The target, a copper chaperone from Xanthomonadaceae or possibly one domain of it, has this sequence: MRFLIRTGPAAPDVAALERALQAHDPAALVDLQPGGDAVRLSTWLSEGEIALAMKEAGYPALSSRLERLPSECCGGCGG

The starting binder is an antibody Fv: VH: EVQLVESGGGLVQPGGSLRLSCAASGFTFSNFLMSWVRQAPGKGLEWVSVIRADGSTYYADSVKGRFTISRHNSKNTLYLQMNSLRAEDTAVYYCARFRSPDMVWGQGTTVTVSS VL: DIVMTQSPSFLSASVGDRVTITCRASQGIDKRLAWYQQKPGKAPKLLIYAASRLASGVPSRFSGSGSGTEFTLTISSLQPEDFATYYCQQLATPSSFTFGQGTKLEIK

A model of the two together, with the target as the first chain:
Amino acid sequence: MRFLIRTGPAAPDVAALERALQAHDPAALVDLQPGGDAVRLSTWLSEGEIALAMKEAGYPALSSRLERLPSECCGGCGG
Amino acid sequence: EVQLVESGGGLVQPGGSLRLSCAASGFTFSNFLMSWVRQAPGKGLEWVSVIRADGSTYYADSVKGRFTISRHNSKNTLYLQMNSLRAEDTAVYYCARFRSPDMVWGQGTTVTVSS
Amino acid sequence: DIVMTQSPSFLSASVGDRVTITCRASQGIDKRLAWYQQKPGKAPKLLIYAASRLASGVPSRFSGSGSGTEFTLTISSLQPEDFATYYCQQLATPSSFTFGQGTKLEIK
Repeated sequence: MRFLIRTGPAAPDVAALERALQAHDPAALVDLQPGGDAVRLSTWLSEGEIALAMKEAGYPALSSRLERLPSECCGGCGG
Repeated sequence: EVQLVESGGGLVQPGGSLRLSCAASGFTFSNFLMSWVRQAPGKGLEWVSVIRADGSTYYADSVKGRFTISRHNSKNTLYLQMNSLRAEDTAVYYCARFRSPDMVWGQGTTVTVSS
Repeated sequence: DIVMTQSPSFLSASVGDRVTITCRASQGIDKRLAWYQQKPGKAPKLLIYAASRLASGVPSRFSGSGSGTEFTLTISSLQPEDFATYYCQQLATPSSFTFGQGTKLEIK
């Protein structure tokens, strides 16, 4: 599953978010979207589990901005 | 400092039972996915079992039905109950906190299943 | 279950060599793959996560690549401390975290 969080120009600590998610999903990935005003999540966690991880990382307000993206395997489908 | 310390290994006869423990310190244990991984003498790593923070459990086919992973969050302890042990279960058993980029492993505890 | 197959099983190389180890998944795992180094009598050490990201404290001579079913670990210039056994591990689903069978890297 893939998710988006719109953060504006003051991006959060991506490594801290990723580490918090990786406590629950060791393969979770977080990166900045091109343009730098959102972060992208790749994880098999539920939205509730993501919200818990965001709270643990010190970003509880970000969980209200969580958007689920269409589930597709573009990387596995060749791009 | 994050540490994992396994205990409970030993010599046991085929068909016997053994309970492994893993004492965790230096992190919020209840938040983490925890795993057991084993390595037979001279062999590779074999994933055994995982328990998620929500308590859901999963097992490798080779141990399913015989082993039970559990956790006691207030004691910061992970367990592996091993029943109906077989010679092929002989291995060093590692407790692991699977979290990239700073995965943590214990030193291992040795289980020997022999007549 | 997702089967992970490493090649080669054994590799002999000299200090300074470039070394490549491959790992193949029986089904697509996206980039949900880790590489580990293990020395005799020690627990494994994480080298690479997410197929291509360096773990904390890992030298930049280690690199990983791949997505889907084919993955490589590369050591650009082999050092004496790199002689070890290397494992890949898939982390694609919450229900299984299987390892490859290992690649033993020996000094020539």

The site takes in a target helix carrying E18, R19, Q22, A23 and H24, the loop from D25 to A28, and a neighboring patch around W44, E49 and E56. Binder residues are marked VH or VL, unmarked residues belong to the target, and numbering is sequential along each chain. All structures and binding outcomes here are computed, and none comes from an experiment. Each mutant is built on and compared with the incumbent, the best design so far.

If you make VL A92L, predicted binding stays put. This CDR-L3 position only grazes W44 with either side chain, so the extra bulk finds little use. Elsewhere, VH R52 loses its packing on W44, and VL R32 its hydrogen bond to S42.

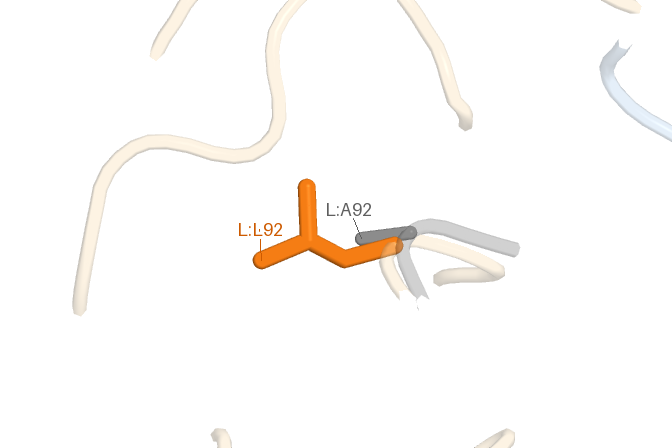
VL A92L, with the old side chain gray and the new one orange; target residues, blue in these close-ups, are too distant to appear here. These views use one predicted model apiece and draw its polar contacts as dashes; only those that persist from model to model count as bonds in the text.

The mutant VL R53F is predicted to be on par with the incumbent. In CDR-L2, a salt bridge with E18 gives way to packing on L29, and VL R32 again lets go of S42. The hydrophobic contact may roughly repay the lost ionic one.

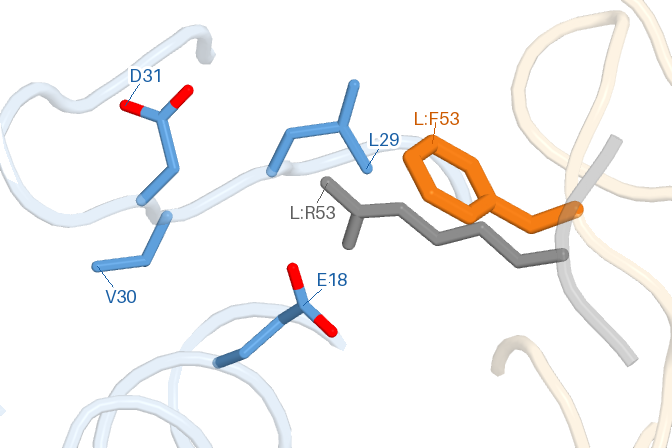
VL R53F beside target E18, L29, V30 and D31.

Following VH D54E and VH R99P, the modelled complex is less stable. The mutant cannot be placed reliably, so its contacts are unknown. In the incumbent, VH D54 of CDR-H2 sits near the like-charged E49, while VH R99 of CDR-H3 hydrogen-bonds to the backbone of R19 and lies against R19, Q22 and A23. Glutamate keeps the unfavorable charge, and proline removes a hydrogen-bond donor and constrains the loop. Either could be responsible.

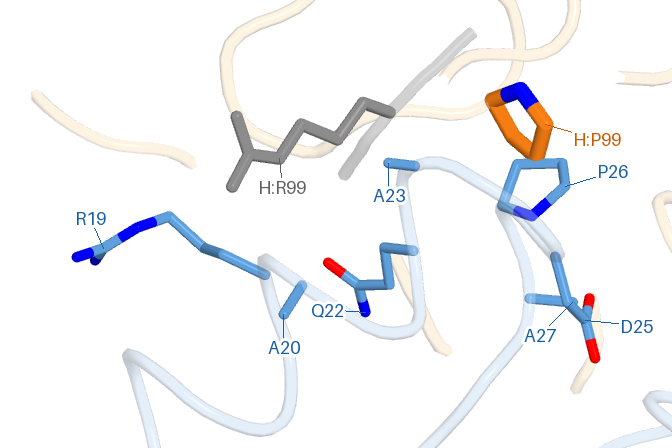
VH R99P, laid onto the incumbent's pose, with target R19, Q22, A23 and P26.

Make VH N31S together with VL A55G, and computed binding holds steady. VH N31, in CDR-H1, hydrogen-bonds to E56 and, through its backbone, to H24, whereas serine merely brushes A23 and H24. VL position 55 has no consistent contact either way. Those hydrogen bonds therefore seem dispensable.

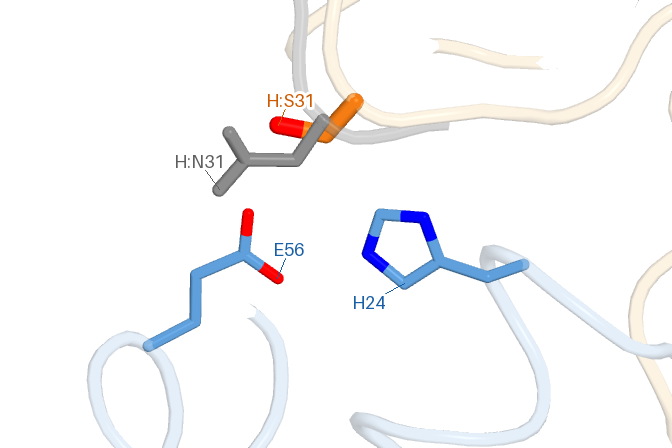
VH N31S near target H24 and E56.

With VH S100H and VH P101R, the binder is predicted to be tighter than the incumbent. Serine offered a hydrogen bond to the backbone of P26. Histidine packs on P26 and A27, and its own backbone bonds to Q22 and to the P26 backbone. Next door, proline hardly reached the helix, but arginine lies along A15, E18, R19 and Q22, with a salt bridge to E18 and a backbone hydrogen bond to Q22. Unlike proline, it has a backbone NH to offer. The VL R32 bond to S42 is lost, but CDR-H3 now grips both helix and loop. The two mutations share the credit, and both carry forward.

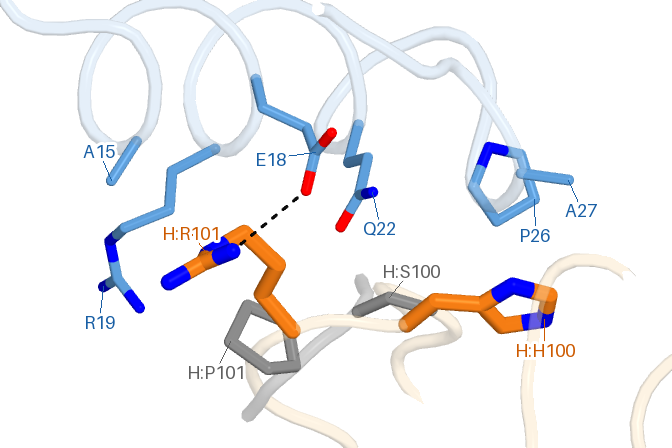
VH S100H and VH P101R with target A15, E18, R19, Q22, P26 and A27.

Following VH R101Y, the predicted complex is about equally stable. Tyrosine gives up the E18 salt bridge and much of the packing, keeping the contact with R19 and the backbone bond to Q22. VL F97 also settles against W44. The salt bridge appears to be optional.

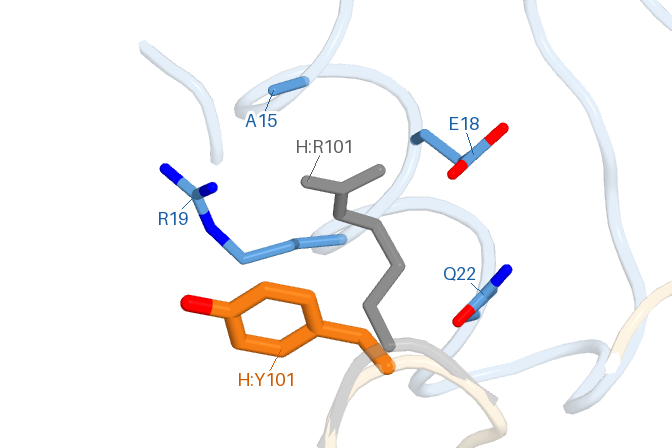
VH R101Y with target A15, E18, R19 and Q22.

If you make VH N31D, predicted binding goes down. Asparagine rests on E56, while aspartate withdraws and just skims A23. CDR-H3 also loses hydrogen bonds to R19 and Q22 and its contact with A15. Since neutral serine was tolerated earlier, repulsion from E56 is a plausible cause.

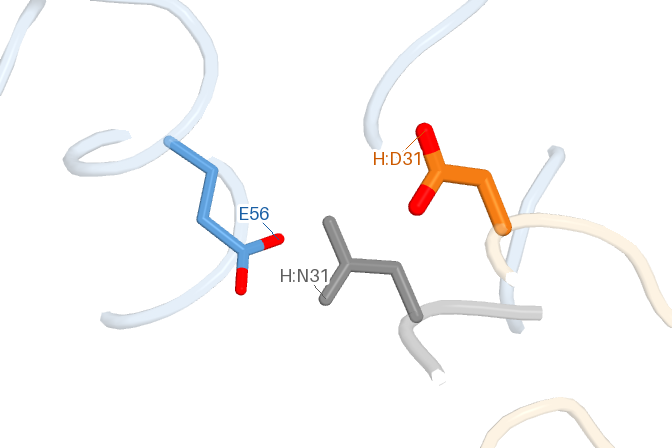
VH N31D near target E56.

The mutant VH L33V is predicted to be far looser than the incumbent. This CDR-H1 leucine packs on P26 and W44 and makes a backbone-to-backbone hydrogen bond with A23. Valine loses all of that, VH F32 leaves A23, and VH R99 leaves R19, with only a new contact between VL L91 and A27 in return. A shorter, beta-branched side chain probably cannot seat the backbone in the same place.

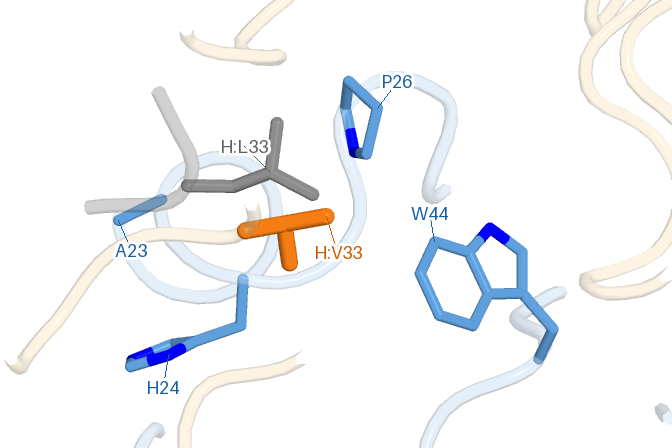
VH L33V with target A23, H24, P26 and W44.

After VH R101H, the modelled complex is about as stable as before. Histidine swaps the E18 salt bridge for a hydrogen bond and packs on E18 and R19, while VL F97 again meets W44. Arginine, tyrosine and histidine all preserve packing on R19 and the backbone bond to Q22, which suggests that these matter more than charge.

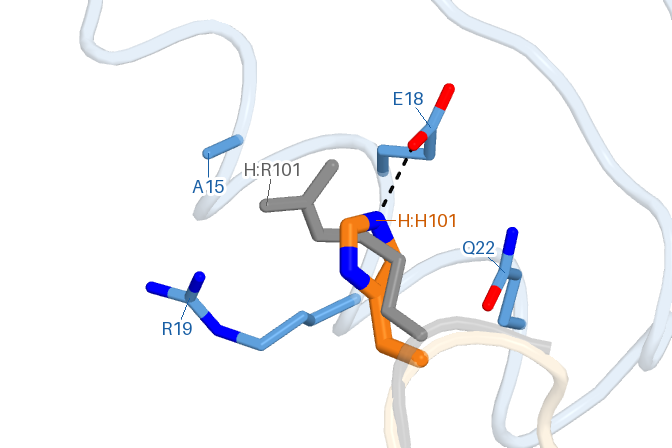
VH R101H with target A15, E18, R19 and Q22.

Make VL L91F, and computed binding goes up. In CDR-L3, leucine touches only P26. Phenylalanine covers both P26 and A27, its backbone hydrogen-bonds to W44, and VL F97 packs on W44 as well. A broad aromatic ring seems to suit this nonpolar stretch of loop. The mutation joins the incumbent.

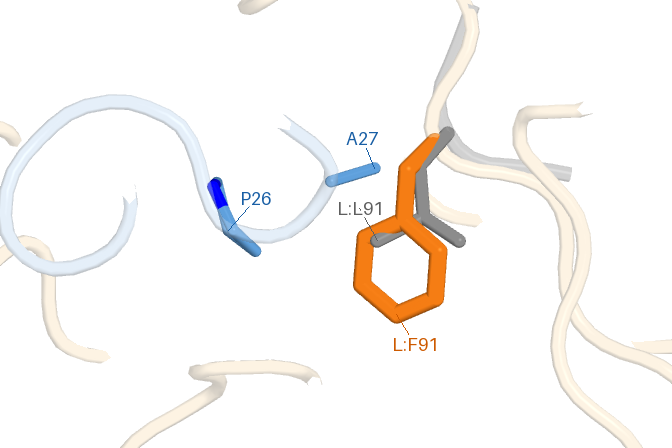
VL L91F against target P26 and A27.

With VH L33V and VL R32S, the binder is expected to be far looser than the incumbent. No trustworthy pose emerges. The mutations remove the leucine that sits at A23 and P26 and a CDR-L1 arginine that pairs with D25 and packs on A27 and W44. VH L33V already carried a large predicted cost alone, so the effect of VL R32S cannot be read separately.

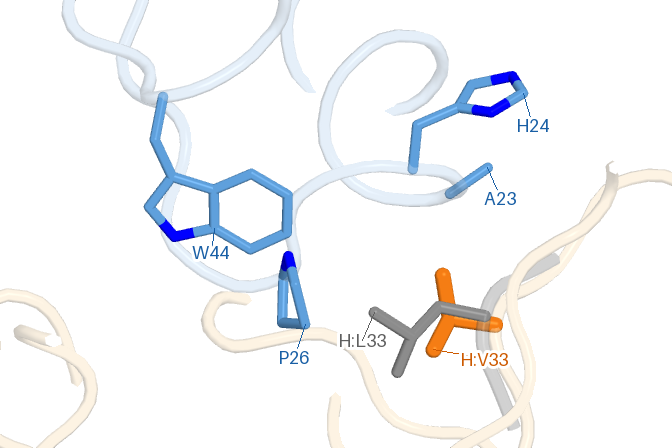
VH L33V, laid onto the incumbent's pose, with target A23, H24, P26 and W44.

Following VH R99Q, the predicted complex is more stable. Glutamine no longer packs on R19, but keeps the hydrogen bond to its backbone and the contact with Q22. Meanwhile VH D102 gains a salt bridge with R19. Removing a positive charge beside that target arginine probably eases repulsion and frees it to pair. Unlike the proline tried earlier, glutamine can still donate a hydrogen bond. This mutant becomes the incumbent.

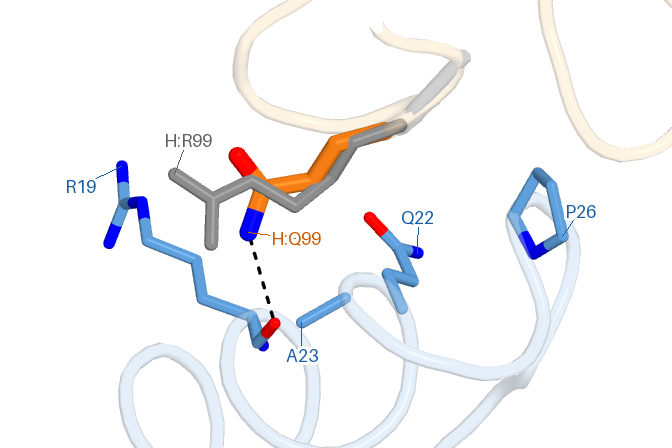
VH R99Q with target R19, Q22, A23 and P26.

If you make VH F32W, predicted binding falls. The larger CDR-H1 ring reaches Q22 as well as A23, and VL Y49 and VL R53 gain contact with L29. However, VH Q99 and VH H100 lose their hydrogen bonds to R19 and Q22, VH R101 leaves A15, and VH R97 comes near the like-charged R19. Tryptophan may be crowding CDR-H3 out of position.

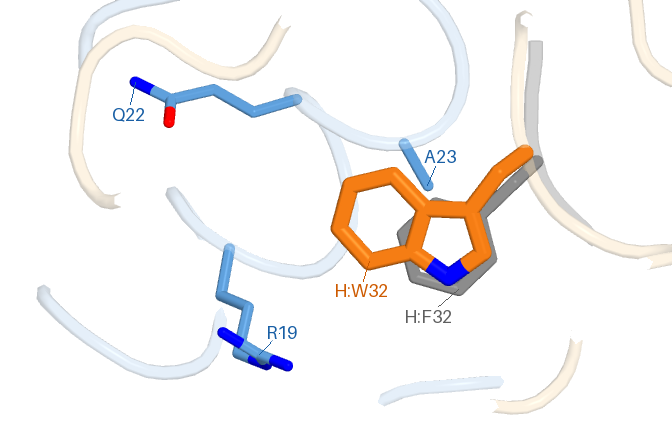
VH F32W with target R19, Q22 and A23.

The double mutant VH F32L with VH D102E is predicted to be looser than the incumbent. Leucine still packs on A23, and glutamate keeps the R19 salt bridge while adding packing there. VH Q99 gains contact with A23, and VH N31 leaves E56. These small shifts do not explain the decline or single out either mutation.

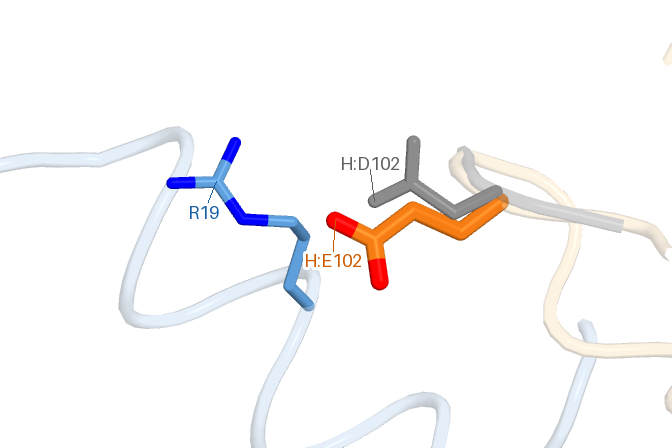
VH D102E beside target R19.

After VL A92I, the modelled complex is about equally stable. Like alanine and leucine, isoleucine scarcely reaches W44, and a new contact between VL Y49 and L29 brings no clear benefit.

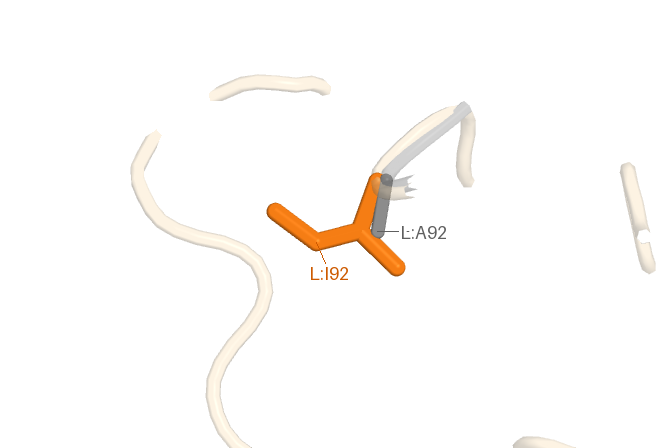
VL A92I, with no target residue near enough to be drawn.

The best design carries VH R99Q, VH S100H, VH P101R and VL L91F. It has a confidently modelled interface and is predicted to bind far better than the starting Fv: VH: EVQLVESGGGLVQPGGSLRLSCAASGFTFSNFLMSWVRQAPGKGLEWVSVIRADGSTYYADSVKGRFTISRHNSKNTLYLQMNSLRAEDTAVYYCARFQHRDMVWGQGTTVTVSS VL: DIVMTQSPSFLSASVGDRVTITCRASQGIDKRLAWYQQKPGKAPKLLIYAASRLASGVPSRFSGSGSGTEFTLTISSLQPEDFATYYCQQFATPSSFTFGQGTKLEIK

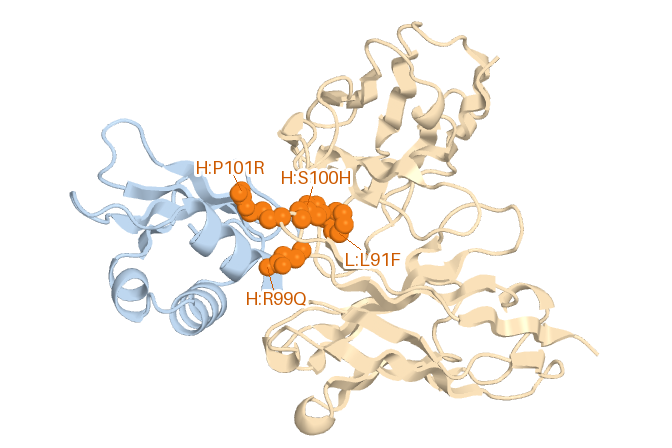
The whole final complex, with the target pale blue, the binder pale orange and the side chains that differ from the start as orange spheres.

The predictions favor a binder that covers P26, A27 and W44 with nonpolar side chains and hydrogen-bonds to the target through its own backbone. That means leucine at VH 33, phenylalanine at VL 91, and phenylalanine at VH 32 against A23. In CDR-H3, they favor neutral glutamine at VH 99, which lets VH D102 pair with R19, followed by VH H100 and a residue at VH 101 that packs on R19 and bonds to Q22, whether arginine, tyrosine or histidine. The salt bridges from VL R32 to D25 and from VH R52 to E49 persist, though neither is tested alone. VL 53 and VL 92 tolerate the changes tried.

The predictions argue against valine at VH 33, tryptophan at VH 32, a negative charge at VH 31 near E56, and a positive one at VH 99 near R19. Proline at VH 99 is also suspect, though it appears only alongside another mutation.